# Fitting a nanobody to a helical site on a DUF1311 protein

A helical surface rich in alanine offers few large side chains to grip, and when acidic, basic and polar groups surround it, a binder must match both shape and charge. This is the problem posed by the DUF1311 domain-containing protein from Salipiger sp. IMCC34102, approached here with a 115-residue nanobody (VHH). All structures and outcomes are computational predictions, and none has been confirmed by experiment.

Target sequence: MVTSAAAQEVACSDPQTQTDMNICAAEAAARADDLLNAEWRVTQSFAKARGLGEVLLEAQRAWLGFRDAQCAAEAARYDGGSLQPLVHANCIERLTLRRTDDLRQFREP

Starting nanobody: QVQLQESGGGLVQAGGSLRLSCAVSGIIFSTQAFYWYRQAPGKQRELVAIILSQGIAAYADSAKGRFTISRDNTKNTVYLQMDNLKPEDTAVYYCNARYDGDSYWGQGTQVTVSS

This is the structural model for those sequences.
């Protein structure tokens, strides 16, 4: 629970403008990145303890390159439009949440 | 530990420009999203801009067309370029990161725009 001074937040349950939709998609993508980074720290530690650190790091770097290229391609379908940043951020969120789940599964027996 | 330190604020005449910097340490910068917020006296802190790890940016209406958020992964620094400044842009500007479920803030840098 955070108490001090509240920041003014865009209402993301029902965004009303394209600006608000783009902000909310960026925040969701940022949250997905935060979840990935937290999972990466745990899974990387797991892999290092088992001599798999370099192999997993190589996979993570390849995955980052894939994510960025795929989402740029999806966004390019909307080049010059107000939907481009939204599509881009939605793609980032989607692929990042999937990778987070894959990393968690790497640690499962 | 995560630390954010803003700089580049100051006094500027309306129509002028400033570039704010946020130096970041204690986290892996290249995989992190960053935010700029601002707080005018007597008002709530409000979002100005977001930049994602890969460089995608989003802006509040008050910043659109005048402000540009950017990042330099080699310097672990986030920037806010502010052009065509107006007296209503007067505020303390804060850099923010969200890491491992927590929110981290810098100390803020004062921007004062005189008419």
């Amino acid at each position: 629970m955070v108490t001090s001074a509240a920041a003014q937040e865009v209402a993301c349950s029902d965004p009303q403008t394209q600006t608000d939709m783009n902000i909310c998609a960026a925040e969701a993508a940022a949250r997905a990145d935060d979840l990935l980074n937290a999972e990466w720290r745990v899974t990387q530690s797991f892999a290092k303890a088992r001599g798999l650190g370099e192999v997993l790091l190589e996979a993570q770097r390849a995955w980052l390159g894939f994510r960025d290229a795929q989402c740029a391609a999806e966004a390019a379908r909307y080049d010059g439009g107000s939907l481009q940043p939204l599509v881009h951020a939605n793609c980032i969120e989607r692929l990042t949440l999937r990778r987070t789940d894959d990393l968690r599964q790497f640690r499962e027996p | 530990q995560v630390q954010l330190q803003e700089s580049g604020g100051g006094l500027v005449q309306a129509g002028g420009s400033l570039r704010l910097s946020c130096a970041v340490s204690g986290i892996i910068f290249s995989t992190q999203a960053f935010y700029w917020y601002r707080q005018a006296p007597g008002k709530q802190r409000e979002l100005v801009a977001i930049i994602l790890s890969q460089g995608i940016a989003a802006y509040a209406d008050s910043a659109k067309g005048r402000f540009t958020i950017s990042r330099d992964n080699t310097k672990n620094t986030v920037y806010l370029q502010m052009d065509n400044l107006k007296p209503e842009d007067t505020a303390v500007y804060y850099c923010n990161a969200r890491y491992d479920g927590d929110s981290y803030w810098g100390q803020g840098t004062q921007v004062t725009v005189s008419s």

Numbering runs sequentially along each chain rather than following an antibody scheme. At the start, the nanobody's CDR1 and CDR2 loops cover the target helix from I23 to N37, and CDR2 also reaches target H88 and I92. CDR3 meets target D34 and R41, while the framework touches target A7, Q8, T19 and I23. Each round mutates the parent, meaning the best design so far.

## Round 1: I50R

What happens when an isoleucine in CDR2 becomes arginine?

Result: I50R is expected to reduce affinity sharply. The isoleucine rests against target A26 and E27. Arginine might in principle pair with that glutamate, but it makes no lasting contact, and the nanobody binds in a different pose. A long, charged side chain probably fits this shallow surface poorly. The starting design remains the parent.

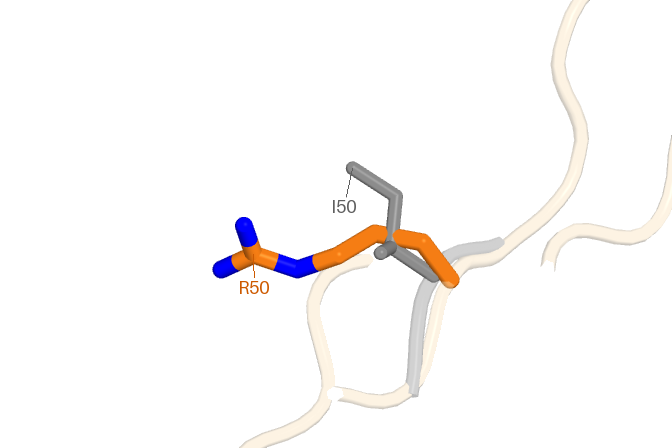
I50R, with the old binder laid onto the new pose and no target residue near enough to draw; in close-ups the old side chain is gray, the new one orange and target residues blue. Throughout, dashed lines are the polar contacts of just the one model drawn; a bond that most other predictions lack is treated as absent in the text.

## Round 2: A58W

How does tryptophan compare with alanine at position 58 of CDR2?

Result: The calculation strongly disfavors A58W, and it is dropped. The alanine's methyl group lies against target I23, whereas the tryptophan variant cannot be placed reliably on the target. The large, rigid indole may need more room than the helix leaves.

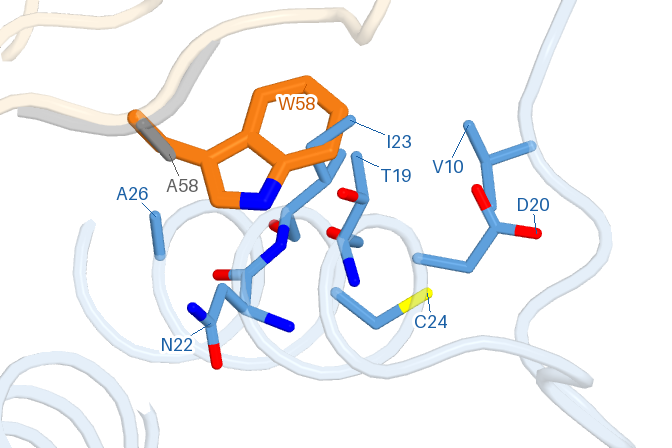
A58W laid onto the parent's pose, near target T19, N22, I23 and A26.

## Round 3: Y59R

What does arginine do in place of the neighboring CDR2 tyrosine?

Result: Y59R is predicted to be very harmful and is not kept. The tyrosine only grazes target T19 and I23, yet the variant has no dependable binding pose. Such light contacts do not explain the loss, though the ring may support the nanobody's own structure.

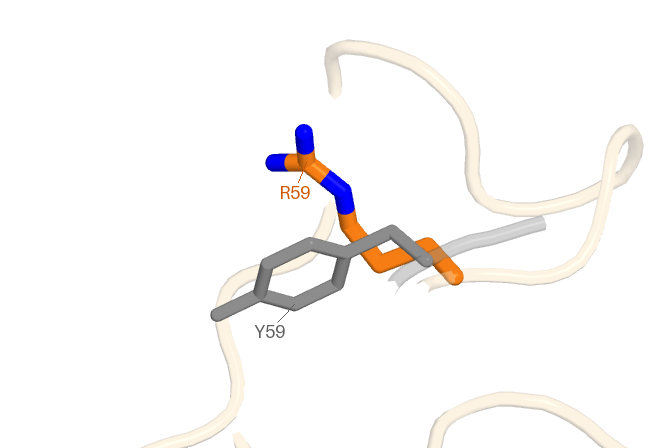
Y59R, with no target residue close enough to be drawn.

## Round 4: Y35F

What follows from removing the hydroxyl of a CDR1 tyrosine?

Result: Y35F is expected to enhance affinity, and this variant becomes the parent. Tyrosine lies against target E27, while phenylalanine only brushes E27 and A30, so added contact does not account for the gain. One possibility is that the hydroxyl is shielded from water without a good hydrogen-bond partner, a cost phenylalanine avoids.

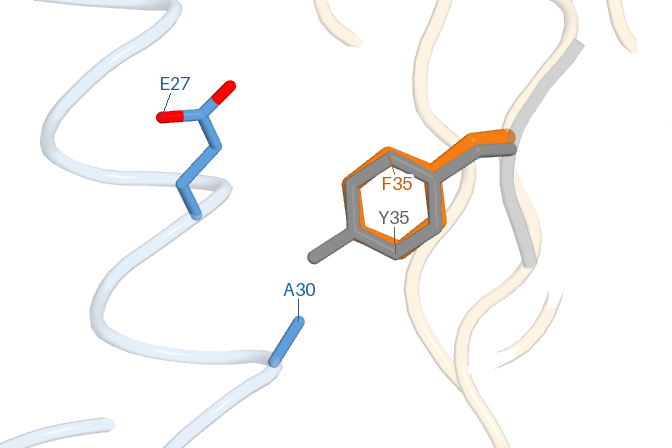
Y35F beside target E27 and A30.

## Round 5: Y99E

How does glutamate compare with tyrosine in CDR3?

Result: Y99E is predicted to be neutral, so the parent stays. The ring's packing against target R41 gives way to a salt bridge with the same arginine. Meanwhile, binder D100 comes close to the like-charged target D34. The new attraction may be offset by this repulsion and by the lost packing.

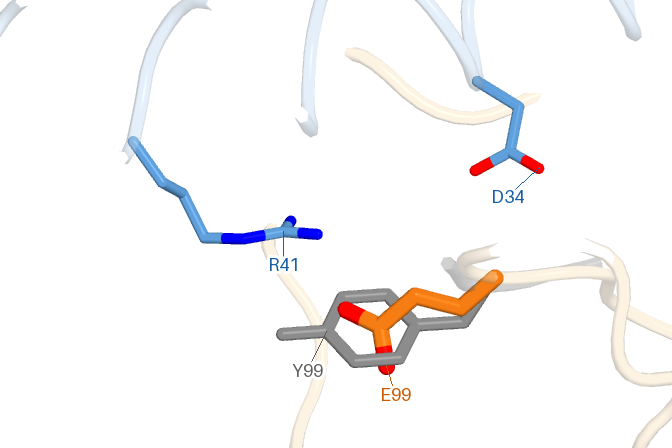
Y99E with target D34 and R41.

## Round 6: D100R

What is the effect of reversing a charge in CDR3?

Result: D100R is predicted to be strongly deleterious and is discarded. The backbone hydrogen bond to target D34 survives, but the aspartate's salt bridge to target R41 is replaced by two positive charges close together. Binder Y99 also loses its hold on R41. This suggests that position 100 should complement the arginine, even with an acidic target residue nearby.

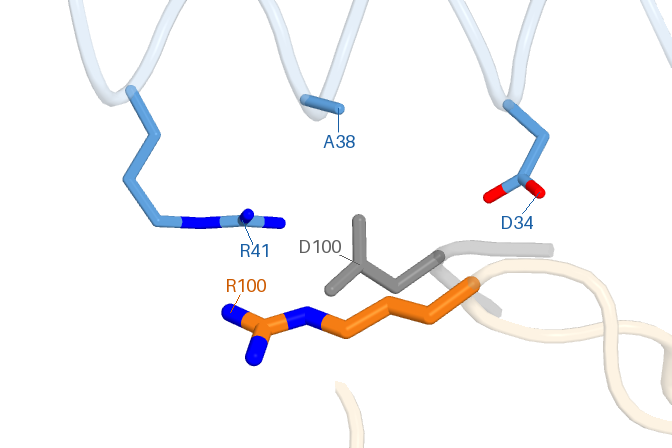
D100R with target D34, A38 and R41.

## Round 7: R98K

What changes when one basic CDR3 residue replaces another?

Result: R98K is predicted to be harmless but brings no advantage, and it is not adopted. Arginine skims target R31 and D34, and lysine skims only D34. Keeping the charge at a position with so little contact plausibly leaves the interface much as it was.

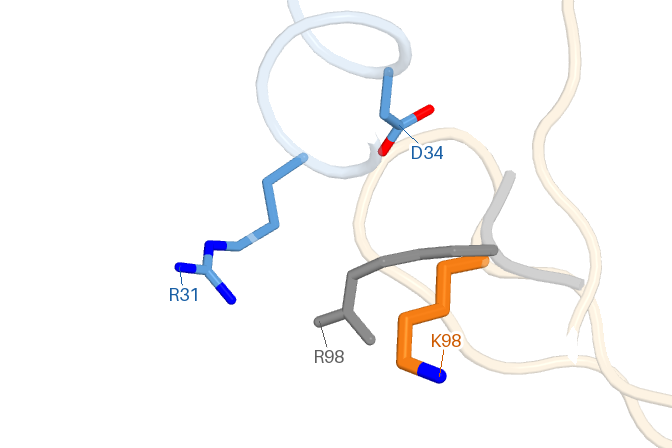
R98K near target R31 and D34.

## Round 8: G101A

What does adding a methyl group to a CDR3 glycine do?

Result: The calculation is essentially indifferent to G101A, and the parent keeps glycine. Both residues hydrogen-bond to target D34 through the backbone. That bond needs no side chain, and the methyl group apparently neither disturbs it nor adds a contact.

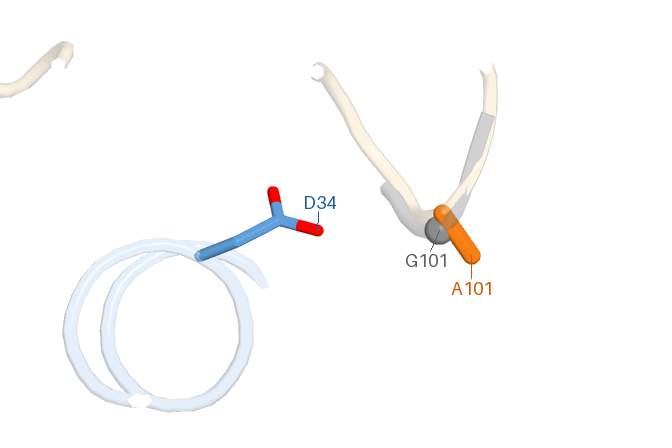
G101A beside target D34.

## Round 9: L52Y+Y104M

How does the design respond to tyrosine at 52 in CDR2 together with methionine at 104 in CDR3?

Result: The pair is strongly disfavored by the calculation, and neither mutation is retained. Binder L52 covers target A26, A29 and A30, while binder Y104 has no persistent contact. The variant yields no trustworthy pose. Crowding by the new tyrosine is a reasonable suspicion, but the two effects cannot be separated.

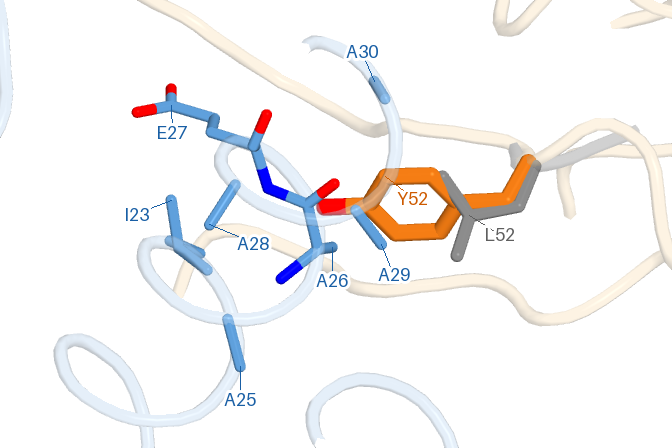
L52Y laid onto the parent's pose, along the target helix that includes A26, A29 and A30.

## Round 10: L52N

What if that leucine alone changes, this time to asparagine?

Result: A large drop in affinity is expected for L52N, which is set aside. Leucine's fit over target A26, A29 and A30 gives way to an uncertain pose. Asparagine is roughly similar in size but polar, and alanine methyl groups offer its amide no hydrogen bonds. The patch appears to need a nonpolar partner.

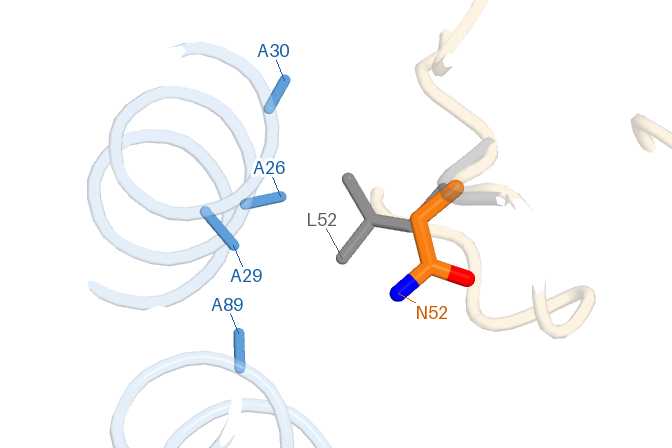
L52N laid onto the parent's pose, with target A26, A29, A30 and A89.

## Round 11: Y99W

How does a larger aromatic ring fare at CDR3 position 99?

Result: Y99W is predicted to be deleterious, so tyrosine stays. Both rings lie against target R41, an arrangement that generally suits an arginine's flat, charged end. The contacts do not explain the difference, although ring shape or the missing hydroxyl could matter.

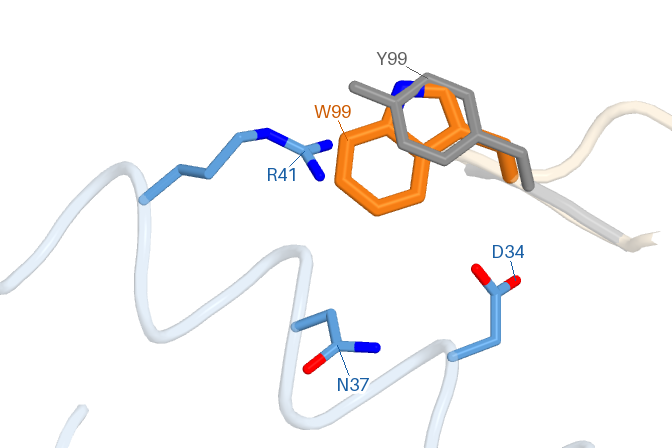
Y99W with target D34, N37 and R41.

## Round 12: L52A+Y59F

What happens when two CDR2 side chains are trimmed together?

Result: L52A+Y59F is expected to reduce affinity greatly and is not carried forward. In the parent, binder L52 covers the three target alanines and Y59 lightly touches target T19 and I23. The variant has no reliable pose. Alanine may be too short to reach across the patch, but the loss of the Y59 hydroxyl could also contribute.

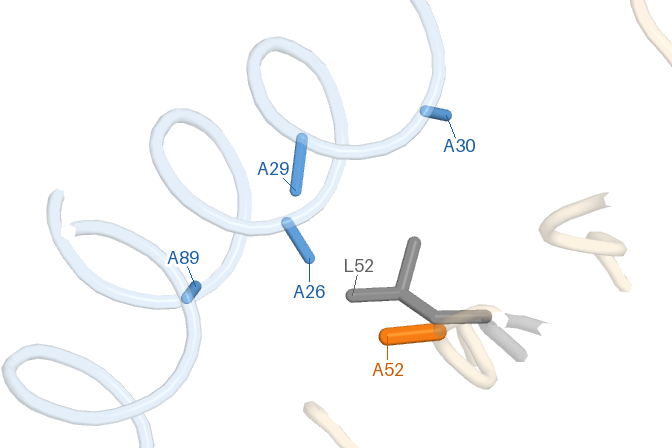
L52A with target A26, A29, A30 and A89.

## Round 13: Q32S

How does serine compare with glutamine in CDR1?

Result: Q32S is predicted to be beneficial, and the new parent carries Y35F+Q32S. Glutamine makes only glancing contact with target N37, whereas serine forms a hydrogen bond to it. The shorter side chain probably puts its polar group at a better distance from the asparagine, which also bonds to binder T31.

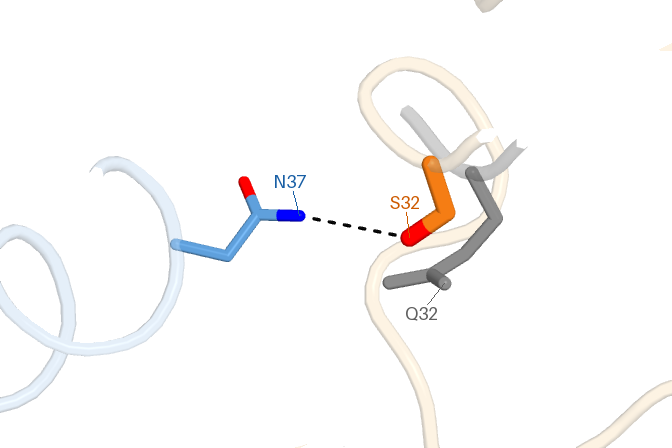
Q32S beside target N37.

## Round 14: Y99E

What does glutamate at 99 do in a parent that now carries S32?

Result: Here Y99E is predicted to be very harmful, and it is rejected. This parent's tyrosine both hydrogen-bonds to target R41 and lies against it. Glutamate forms no salt bridge this time and merely grazes target D34. The pose shifts, and binder K64 loses its packing against target T19. The same mutation is neutral in round 5, so its predicted effect depends on the rest of the design.

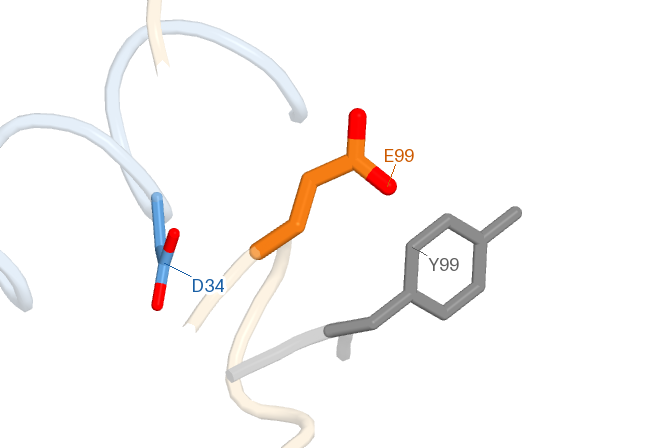
Y99E near target D34, with the old binder laid onto the new pose.

## Round 15: S32A

What is the effect of taking the hydroxyl off the CDR1 serine?

Result: The calculation heavily disfavors S32A, so serine remains. Alanine cannot make the side-chain hydrogen bond to target N37, and the complex no longer has a well-defined pose. The earlier glutamine supports a pose without that bond, so the position may need polar character as well as benefiting from the bond itself.

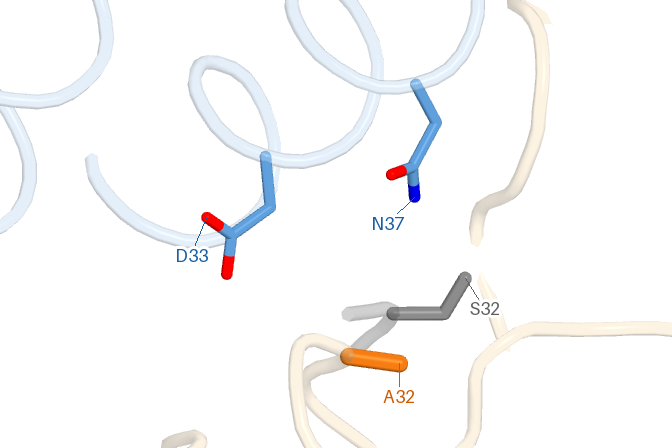
S32A with target D33 and N37.

## Round 16: S32P

How does proline behave at the same position?

Result: S32P is expected to reduce affinity substantially and is not kept. The pose shifts, bringing proline against target A29, A30, D33 and I92. Binder F29 gains contact with target W40 and L64, and binder I50 with target I23. However, binder positions 31 and 32 lose their hydrogen bonds to target N37, and binder A33 leaves target A30. Proline probably reshapes the loop, and the new packing does not appear to repay these losses.

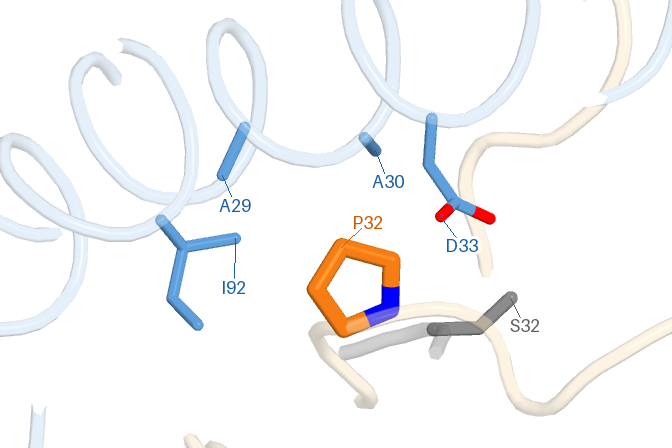
S32P with target A29, A30, D33 and I92, the old binder laid onto the new pose.

## Round 17: Q54S+A58V

What comes of shortening one CDR2 side chain while enlarging another?

Result: Q54S+A58V is predicted to be helpful, and both mutations join the parent. Serine keeps the glutamine's contact with target I92 and adds a hydrogen bond to target H88. Valine extends the alanine's contact from target I23 to N22 and A26 as well, apparently fitting where tryptophan does not. Binder I50 loses contact with target E27, and binder L52 with target A30. Either mutation, or both, could supply the net gain.

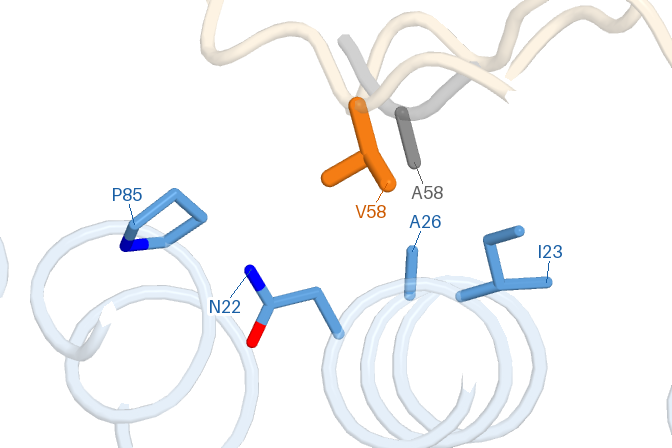
A58V with target N22, I23, A26 and P85.

## Round 18: S54I

How does isoleucine compare with serine at CDR2 position 54?

Result: S54I is disfavored by the calculation, and serine is retained. Isoleucine lies against target D68, H88 and I92, and binder W105 gains contact with target V2, but the hydrogen bond to H88 disappears. Trading that bond for a nonpolar group beside an aspartate probably costs more than the packing returns.

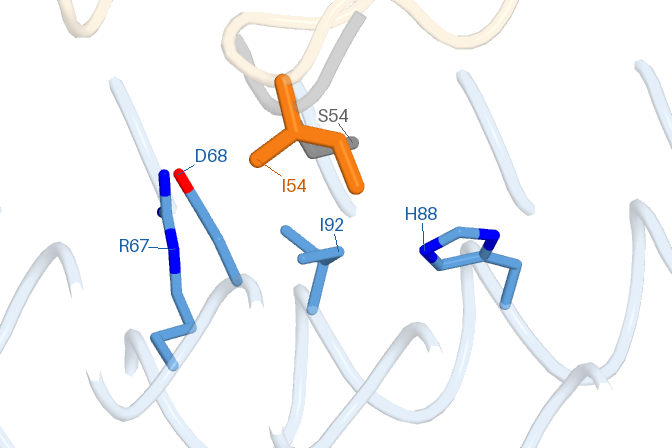
S54I with target R67, D68, H88 and I92.

## Round 19: I50L+Y99F

What do two conservative mutations, in CDR2 and CDR3, do together?

Result: I50L+Y99F is expected to reduce affinity, and the parent stands. Isoleucine touches target I23 and A26, while leucine reaches only A26. Phenylalanine lies against target R41 as tyrosine does. Binder V58 also loses contact with target A26, and binder K64 its packing against target T19. Looser packing along the helix may be responsible, though neither mutation is tested alone.

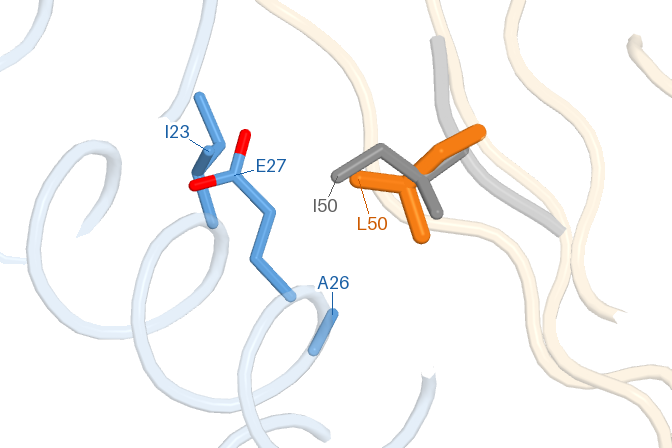
I50L with target I23, A26 and E27.

## What this target wants from a binder

The best design carries Q32S+Y35F+Q54S+A58V and is predicted to bind far better than the starting nanobody, with a confidently modelled interface.

Final nanobody: QVQLQESGGGLVQAGGSLRLSCAVSGIIFSTSAFFWYRQAPGKQRELVAIILSSGIAVYADSAKGRFTISRDNTKNTVYLQMDNLKPEDTAVYYCNARYDGDSYWGQGTQVTVSS

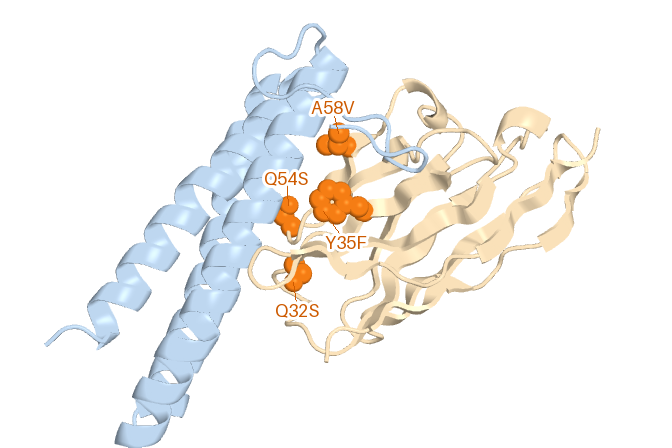
The final complex, with the target pale blue, the binder pale orange and the side chains that differ from the start shown as orange spheres.

The predictions favor a close-fitting nonpolar center. Binder I50, L52 and V58 cover target N22, I23, A26, A29 and A89, while binder F35 lies against target E27 and A30. Medium-sized aliphatic side chains suit the first three positions, and a ring without a hydroxyl suits the fourth.

Around this center, they favor short polar side chains. Binder T31 and S32 hydrogen-bond to target N37, binder S53 to target D33 and R67, and binder S54 to target H88. Target R41 is best matched by tyrosine at 99 and aspartate at 100, while the CDR3 backbone bonds to target D34. Lysine at 98 and alanine at 101 are tolerated. Framework contacts with target A7, Q8, T19 and I23 persist, although no round mutates the residues that make them.

The calculations argue against arginine at 50, 59 or 100, asparagine at 52, tryptophan at 58 or 99, alanine or proline at 32, and isoleucine at 54. Glutamate at 99 is neutral at best. Overall, they favor preserving the fit over the alanine patch and the hydrogen bonds around it above simply adding bulk or contact.